# Recognizing a helical face of an outer membrane efflux protein

A helical surface that mixes charged, polar and greasy side chains poses a double problem: a binder must cover the hydrocarbon while supplying partners for the polar groups it takes out of water. The target here is an outer membrane efflux protein from Sphaerochaeta sp. UBA5856, possibly a single domain of it, and the binder is an antibody Fv.

Target: MQQDIDTYRMNLILQLREYENKQVVLETEQIRFGAGVSDASMLRQKELDVMQAAFTALGTLRELEYLYVRMQLSGLLS

Starting Fv: VH: EVKLLESGGGLVQPGGSQKLSCAASGFTFSDYAMSWVRQAPGKGLEWIGEIRKILGSTNYTPSLKDKFIISRDNAKNTLYLQMSKVRSEDTALYYCARKYALSMDYWGQGTTLTVSS VL: DIVMTQAAFSNPVTLGTSASISCRSSKSLVDEDGVTYLYWYLQKPGQSPQLLIYQLSFRASGVPDRFSSSGSGTDFTLRISRVEAEDVGVYYCAQSDISSATFGGGTKLEIK

Co-folded model of the target and the binder:
């Protein structure tokens, strides 16, 4: 159980880093869009990429919360 | 209006420690990565490092990695640079800068650190 | 580590003429999405640096259109048309990626 928690913690760190990286990509596209060298479709795709990265990190966080609750319950039942 | 104001410079002896501060206003501080950059007298700009907004993780110029610690307090809208074991080569004007699209788009006026015996 | 190389001085220019400032990186600054992470900063005498150019060619807010920048993955040029007295200062090129940044040594623009 502790190894699973450590694995999910590492995954969450990597996923939050990816989320930050996608935000930089979106900032870049916002500059390009403002300069007329991008379009609304491309900007929307980068916005979706940020949202997808956020949802992935949230999913991992929810699994971590679940595992912590299970660990506490296992200690109480044992 | 974006404003960045550095403080905490002054005279320090070699081998000493110093902590610089950068007060931010005019924007949501927690939404931005931040950098420190220094400039020795008569010299060019040297990037010290950065602190990210979500994880608070830091990156440094490799030669400076073990001398400087960048931290932030989002509740106080303040960026910090902790320096240890300072040497005469650390005499410089220290700027903080806000990051956007990997640029340093707004800079403070800088605070001067002078290292002398 | 990426090295950014600039000459310390430009050739002196007459007011109203064009100036060019060169910069070279030791590695390509183009990422997998085709974005070139090259930036230009100006430090006027006695002032803090200011951002001029994002990502090769995009002018920062308030920068006149007489400033332009172009280049390949490793060789870059900042061009200033119709040079004005307030353009005096040191011009730095820089690379940035997600984990680092490096400045060139700076090029001083001189007016004749």
């Amino acid at each position: 159980m502790q190894q699973d928690i450590d694995t999910y913690r590492m995954n969450l760190i990597l996923q939050l880093r990816e989320y930050e990286n996608k935000q930089v990509v979106l900032e870049t596209e916002q500059i390009r869009f403002g300069a007329g060298v991008s379009d609304a479709s491309m900007l929307r795709q980068k916005e979706l990429d940020v949202m997808q990265a956020a949802f992935t990190a949230l999913g991992t966080l929810r699994e971590l919360e679940y595992l912590y609750v299970r660990m506490q319950l296992s200690g109480l039942l044992s | 209006e974006v404003k960045l104001l550095e403080s905490g410079g002054g005279l320090v002896q070699p081998g000493g420690s110093q902590k610089l501060s950068c007060a931010a206003s005019g924007f949501t501080f927690s939404d931005y990565a931040m950098s420190w950059v220094r400039q020795a007298p008569g010299k060019g700009l040297e990037w010290i490092g950065e602190i990210r907004k979500i994880l608070g993780s830091t990156n440094y110029t490799p030669s400076l990695k073990d001398k400087f610690i960048i931290s932030r307090d989002n509740a106080k809208n303040t960026l910090y640079l902790q320096m240890s074991k300072v040497r005469s080569e650390d005499t410089a004007l220290y700027y903080c800068a806000r990051k956007y699209a990997l640029s340093m788009d707004y800079w403070g006026q800088g605070t001067t650190l002078t290292v002398s015996s | 580590d990426i090295v950014m190389t600039q000459a310390a001085f430009s050739n002196p220019v007459t007011l109203g003429t064009s100036a060019s400032i060169s910069c070279r990186s030791s590695k390509s600054l183009v990422d997998e999405d085709g974005v070139t992470y090259l930036y230009w900063y100006l430090q006027k005498p006695g002032q803090s640096p200011q951002l001029l150019i994002y990502q090769l060619s995009f002018r920062a807010s308030g920068v006149p259109d007489r400033f332009s920048s172009s280049g390949s993955g490793t060789d870059f040029t900042l061009r200033i048309s119709r040079v004005e007295a307030e353009d005096v200062g040191v011009y730095y090129c820089a690379q940035s990626d997600i984990s680092s940044a490096t400045f060139g040594g700076g090029t001083k623009l001189e007016i004749k």

Every structure and every verdict on binding comes from prediction, with nothing measured. Numbering is sequential along each chain. Binder residues are marked HC (heavy chain) or LC (light chain), and unmarked residues belong to the target.

At the outset, HC CDR-H2 lies along the stretch from Leu16 to Asn21, CDR-H3 meets Val24, Glu27, Gln30 and Ile31, and the LC reaches from Asn21 to Val37. Each round alters the incumbent, the best design so far, and is compared with it.

## CDR-H3 and the neighboring light chain

Round 1 makes the replacement HC A101N, which comes out far behind in the prediction. HC Ala101 packs against Glu27 and hydrogen-bonds to it through the backbone. With asparagine, no reliable pose emerges, perhaps because the longer, polar side chain is hard to accommodate so close to the helix.

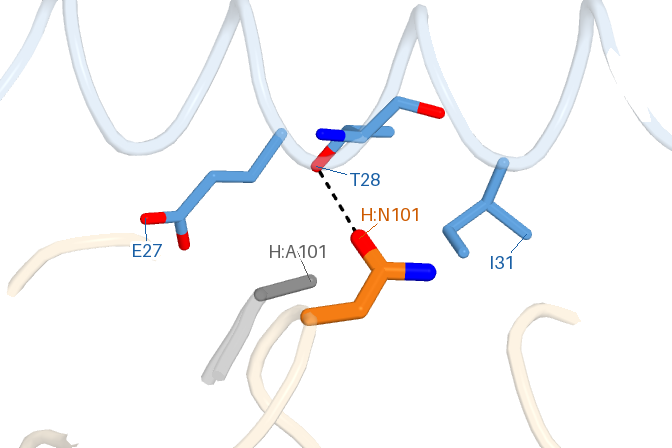
HC A101N beside target Glu27, Thr28 and Ile31, with the old side chain gray, the new one orange and target residues blue. The close-ups each come from a single predicted structure, whose polar contacts are dashed; the description keeps to bonds found in a majority of the models.

Round 2 pairs HC Y100R with LC Y37F and underperforms in silico. Arginine keeps the tyrosine's packing against Glu27 and Ile31 but drops its hydrogen bond to Gln30, while either ring at LC 37 only grazes Thr28. New polar contacts to Arg17 and Lys46 appear, but the salt bridge from HC Lys53 to Glu27 and some packing disappear. This round cannot apportion the cost between the replacements.

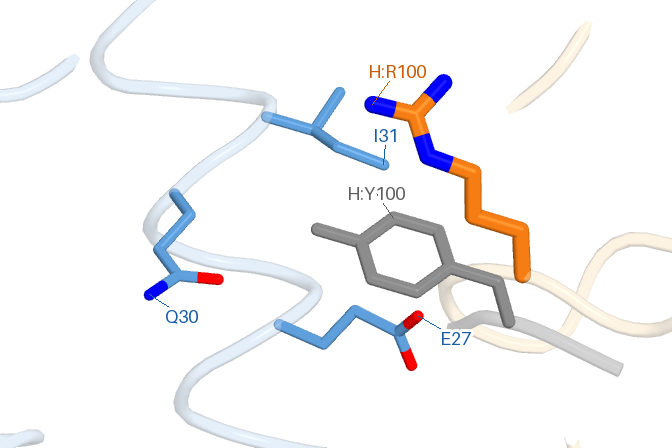
HC Y100R with target Glu27, Gln30 and Ile31.

In round 3, LC I98Y gives a predicted gain and enters the incumbent. This CDR-L3 position rests against Asn21 and Val24 both before and after, and HC Leu55 actually loses a backbone hydrogen bond to Glu20. The contacts alone do not explain the gain, although a broad ring may cover this patch better than isoleucine does.

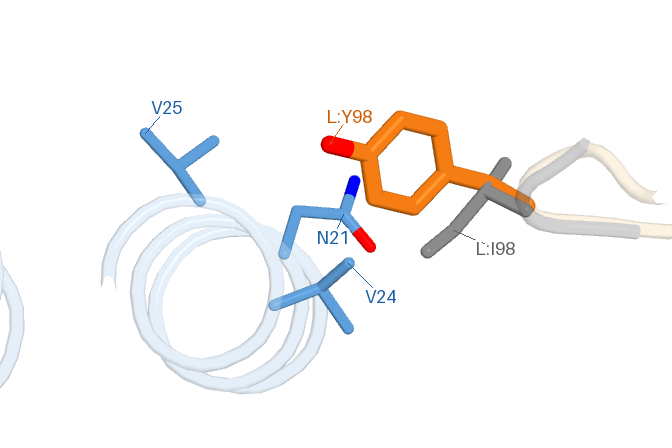
LC I98Y with target Asn21, Val24 and Val25.

## Hydrophobic contacts along the helix

Round 4 combines HC I54L and LC Y54R, and the prediction stays about level, so neither is kept. Leucine preserves the packing against Tyr19 and Glu20 and the backbone hydrogen bond to Glu20, but leaves Leu16, which the incumbent's isoleucine now touches. At the LC framework position, arginine lies against Ile31 as tyrosine does, plausibly using its hydrocarbon stem.

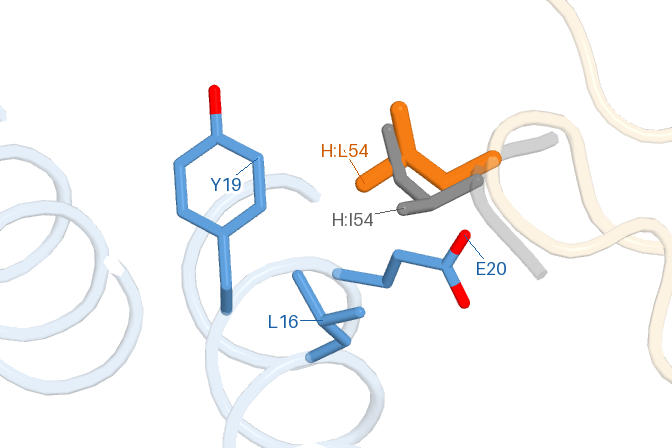
HC I54L with target Leu16, Tyr19 and Glu20.

HC Y100M, in round 5, brings a large predicted loss. The tyrosine's contacts with Glu27, Gln30 and Ile31 give way to a complex with no dependable pose. Methionine offers neither a flat ring nor a hydroxyl, which suggests that hydrophobic bulk is not enough here.

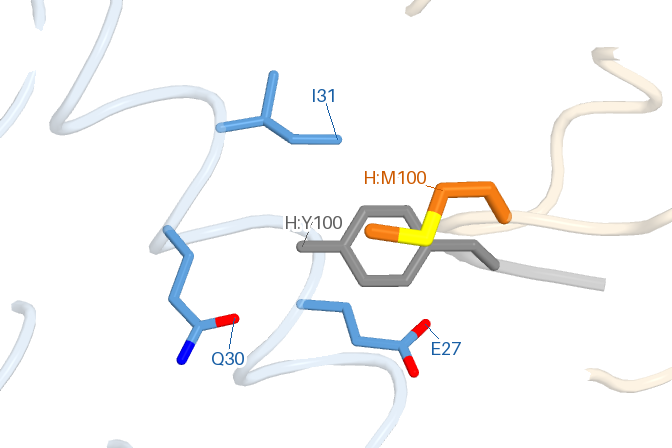
HC Y100M with target Glu27, Gln30 and Ile31.

Round 6 tries LC Y98F, with no appreciable change in silico, and tyrosine stays. Phenylalanine covers the same Asn21 and Val24. The earlier gain at this position therefore seems to come from the ring, with the hydroxyl dispensable.

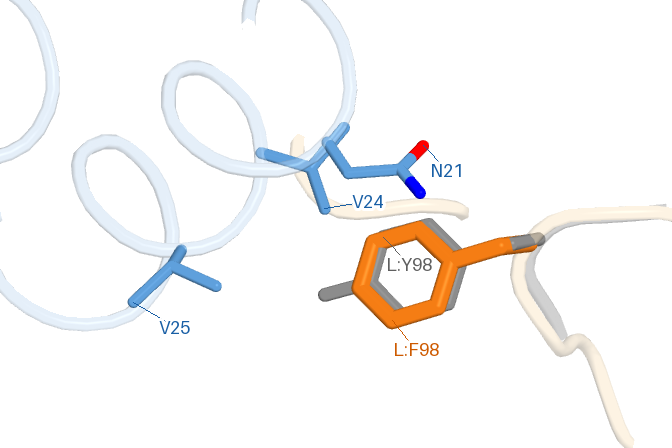
LC Y98F with target Asn21, Val24 and Val25.

## CDR-H2 around Glu20

Round 7 introduces HC I54Y and HC L55G together, and the pair outperforms the incumbent in silico and is carried forward. Tyrosine packs against Leu16, Tyr19 and Glu20 as isoleucine does, but trades the backbone hydrogen bond to Glu20 for a hydrogen bond to Gln23. Glycine gives up the leucine's packing against Ile13 and Leu16, merely brushing the latter.

Nearby, HC Lys53 gains a backbone hydrogen bond to Glu20, and HC Arg52 gains a hydrogen bond to the backbone of Arg17. Glycine may let the loop settle around the larger ring, but neither replacement is tested alone, so the credit is shared.

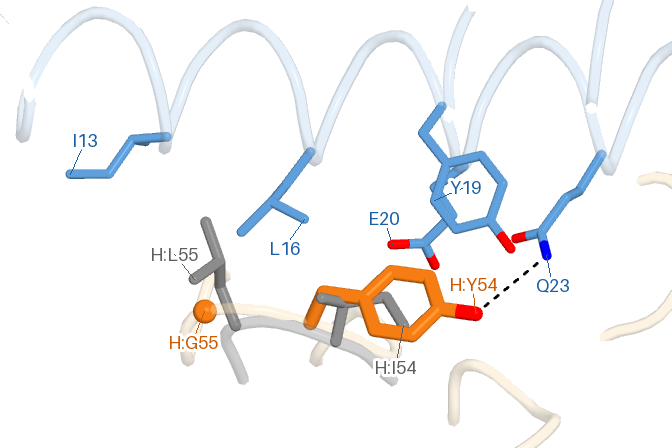
HC I54Y and L55G with target Ile13, Leu16, Tyr19, Glu20 and Gln23.

In round 8, HC R52K falls far behind in the prediction. Although close to the like charge of Arg17, the arginine packs against that residue and bonds to its backbone, while also forming a salt bridge with Glu20 and a hydrogen bond to Asn21. Lysine retains only packing against Glu20, and HC Tyr54 loses its bond to Gln23. A single ammonium group apparently cannot span the partners that a flat guanidinium reaches.

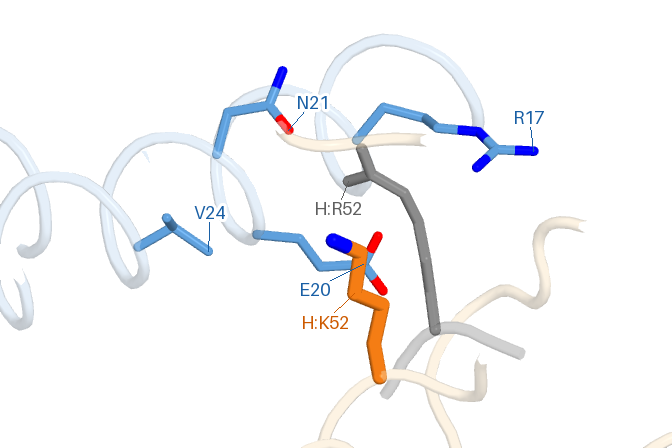
HC R52K with target Arg17, Glu20, Asn21 and Val24.

## CDR-H3 and the flanking loops

Round 9, HC A101T, is a draw in the prediction, and alanine remains. Threonine still packs against Glu27, without the backbone hydrogen bond. LC Val35 picks up Arg32, while HC Tyr100 leaves Ile31 and LC Phe58 leaves Arg32 and Val37. The position seems to admit a compact branched side chain, though not the longer asparagine.

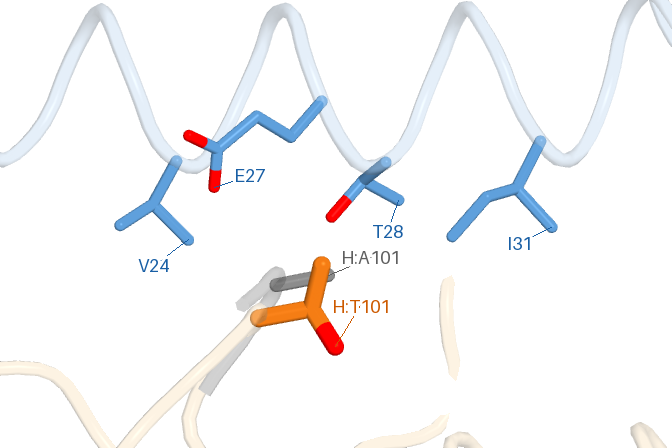
HC A101T with target Val24, Glu27, Thr28 and Ile31.

LC T36I leaves the prediction essentially unchanged in round 10 and is set aside. Neither side chain at this CDR-L1 position makes lasting contact with the target, so the added hydrocarbon has nothing there to cover.

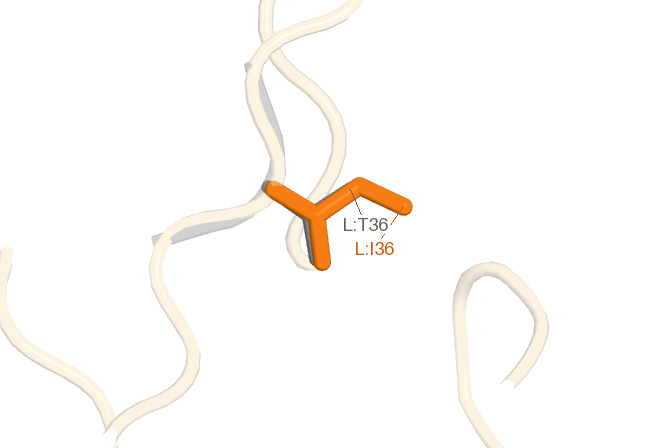
LC T36I, with no target residue near enough to be drawn.

Round 11 joins HC S57N to HC Y100F, for a predicted loss. HC Ser57, in CDR-H2, packs against and hydrogen-bonds to Arg17, whereas asparagine only skims Arg17 and Ile13. Phenylalanine keeps Glu27 and Ile31 but has no hydroxyl for Gln30. Either missing hydrogen bond could account for the result.

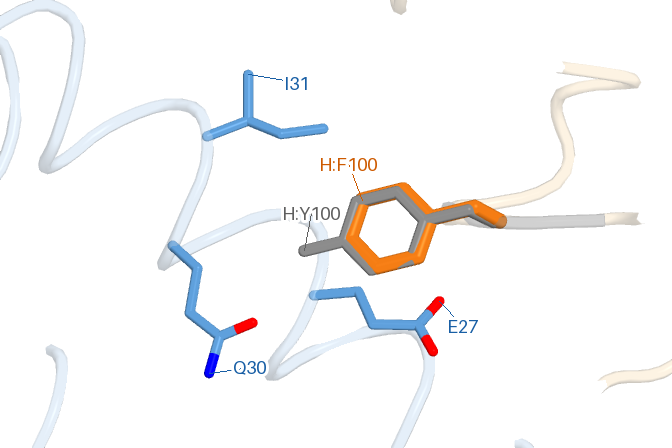
HC Y100F with target Glu27, Gln30 and Ile31.

With LC Y37R, round 12 neither gains nor loses in silico, and the incumbent stands. The tyrosine's glancing touch on Thr28 gives way to no regular contact at all, which suggests that it contributes little.

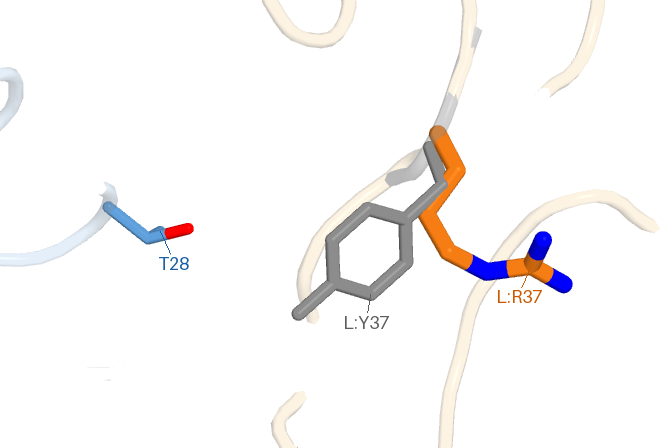
LC Y37R with target Thr28.

## The patch at Arg17, Glu20 and Asn21

Round 13 tests HC R52Y, which comes out behind in the prediction. Tyrosine preserves the packing against Arg17 and Glu20 and the hydrogen bond to Asn21. It lacks the salt bridge and the bond to the Arg17 backbone, and HC Tyr54 again loses Gln23. That it fares less badly than lysine suggests that reach and shape matter here, beyond charge.

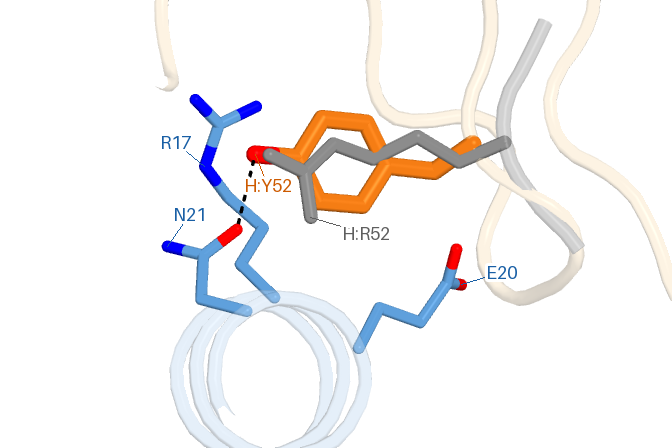
HC R52Y with target Arg17, Glu20 and Asn21.

HC R52H underperforms by a wide margin in silico in round 14. Histidine packs against and hydrogen-bonds to Glu20, but is probably too short to engage Arg17 and Asn21 as arginine does. The effect spreads along the loop, with HC Lys53 letting go of Glu20 and HC Tyr54 of Leu16.

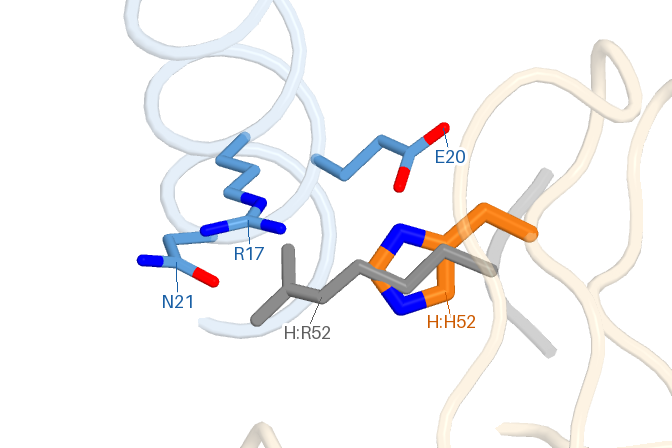
HC R52H with target Arg17, Glu20 and Asn21.

## The heavy-chain tyrosines

Round 15 makes HC Y100R on its own, and the result is a predicted loss. Arginine might seem a natural partner for Glu27, yet it hardly reaches it, and the tyrosine's contacts with Gln30 and Ile31 vanish. LC Phe58 also comes away from Val37. A flexible cation seems a poor substitute for a ring with a polar tip.

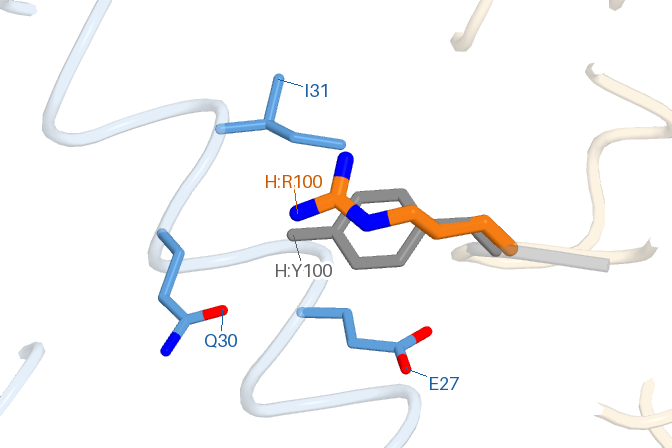
HC Y100R with target Glu27, Gln30 and Ile31.

In round 16, HC Y54K accompanies HC Y100R, and the design lands far behind in the prediction. Lysine holds none of the tyrosine's contacts with Leu16, Tyr19, Glu20 or Gln23, while arginine packs against Glu27 and Ile31 without bonding to Gln30. HC Ser57 gains bonds to Glu20, but HC Lys53 loses that residue and HC Arg52 loses the Arg17 backbone. Since HC Y100R alone costs less, the lysine probably deepens the loss.

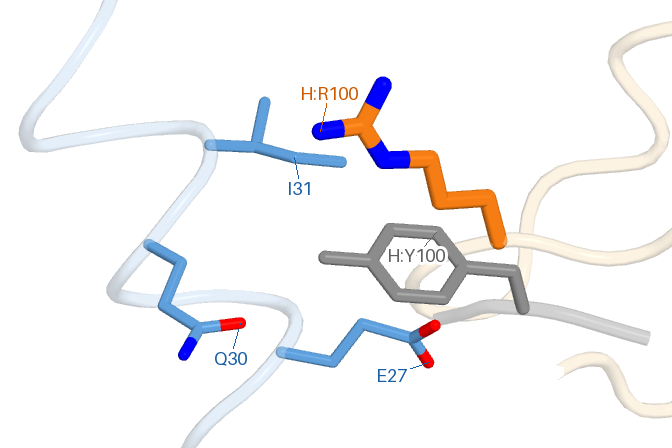
HC Y100R with target Glu27, Gln30 and Ile31.

Round 17 couples HC Y54E with HC Y100F and yields a large predicted loss. Glutamate gives up Leu16, Tyr19 and Gln23 and sits against the like-charged Glu20, from which HC Lys53 withdraws. Phenylalanine again keeps its packing but lacks the Gln30 bond. Charge repulsion is a plausible contributor, though the two effects are not separated.

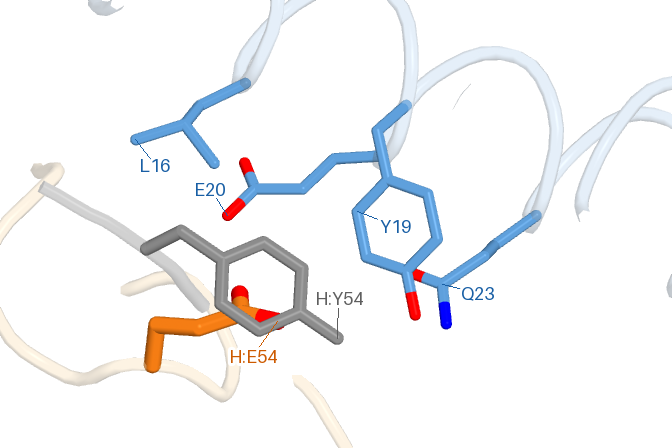
HC Y54E with target Leu16, Tyr19, Glu20 and Gln23.

## What the target asks of a binder

The best design is the incumbent from round 7, carrying HC I54Y, HC L55G and LC I98Y. It comes out far ahead of the starting Fv in the prediction, with a moderately confident modelled interface.

Final Fv: VH: EVKLLESGGGLVQPGGSQKLSCAASGFTFSDYAMSWVRQAPGKGLEWIGEIRKYGGSTNYTPSLKDKFIISRDNAKNTLYLQMSKVRSEDTALYYCARKYALSMDYWGQGTTLTVSS VL: DIVMTQAAFSNPVTLGTSASISCRSSKSLVDEDGVTYLYWYLQKPGQSPQLLIYQLSFRASGVPDRFSSSGSGTDFTLRISRVEAEDVGVYYCAQSDYSSATFGGGTKLEIK

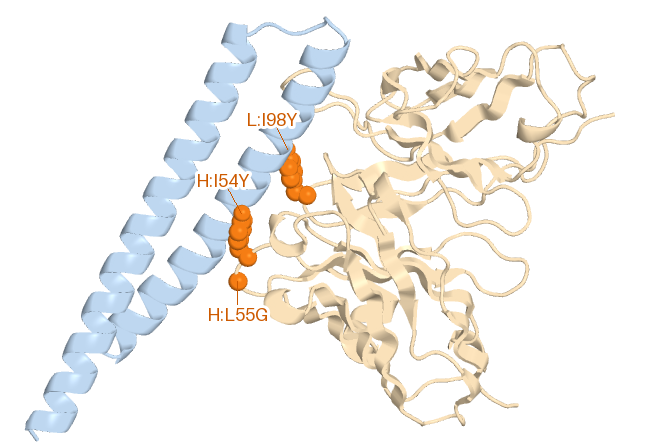
The final complex, with the target pale blue, the binder pale orange and side chains that differ from the start as orange spheres.

The predictions favor arginine at HC 52, where one side chain ties together Arg17, Glu20 and Asn21. Next to it they favor HC Tyr54, in company with HC Gly55, covering Leu16 and Tyr19 and bonding to Gln23. HC Lys53 and HC Ser57 complete this polar network.

Farther along the helix, they favor tyrosine at HC 100, packing against Glu27 and Ile31 and bonding to Gln30, and a compact alanine or threonine at HC 101. LC 98 does well with either tyrosine or phenylalanine over Asn21 and Val24. HC Leu102, LC Gln55 and LC Phe58 supply further contacts but are untested, while the replacements tried at LC 36 and 37 offer no predicted benefit.

The predictions argue against lysine, histidine or tyrosine at HC 52, methionine or arginine at HC 100, and asparagine at HC 101. On evidence from paired replacements only, they also disfavor lysine or glutamate at HC 54 and phenylalanine at HC 100. Opposite charge alone does not appear to satisfy this target's glutamates: the favored side chains pack against the helix while placing a polar group where a partner awaits.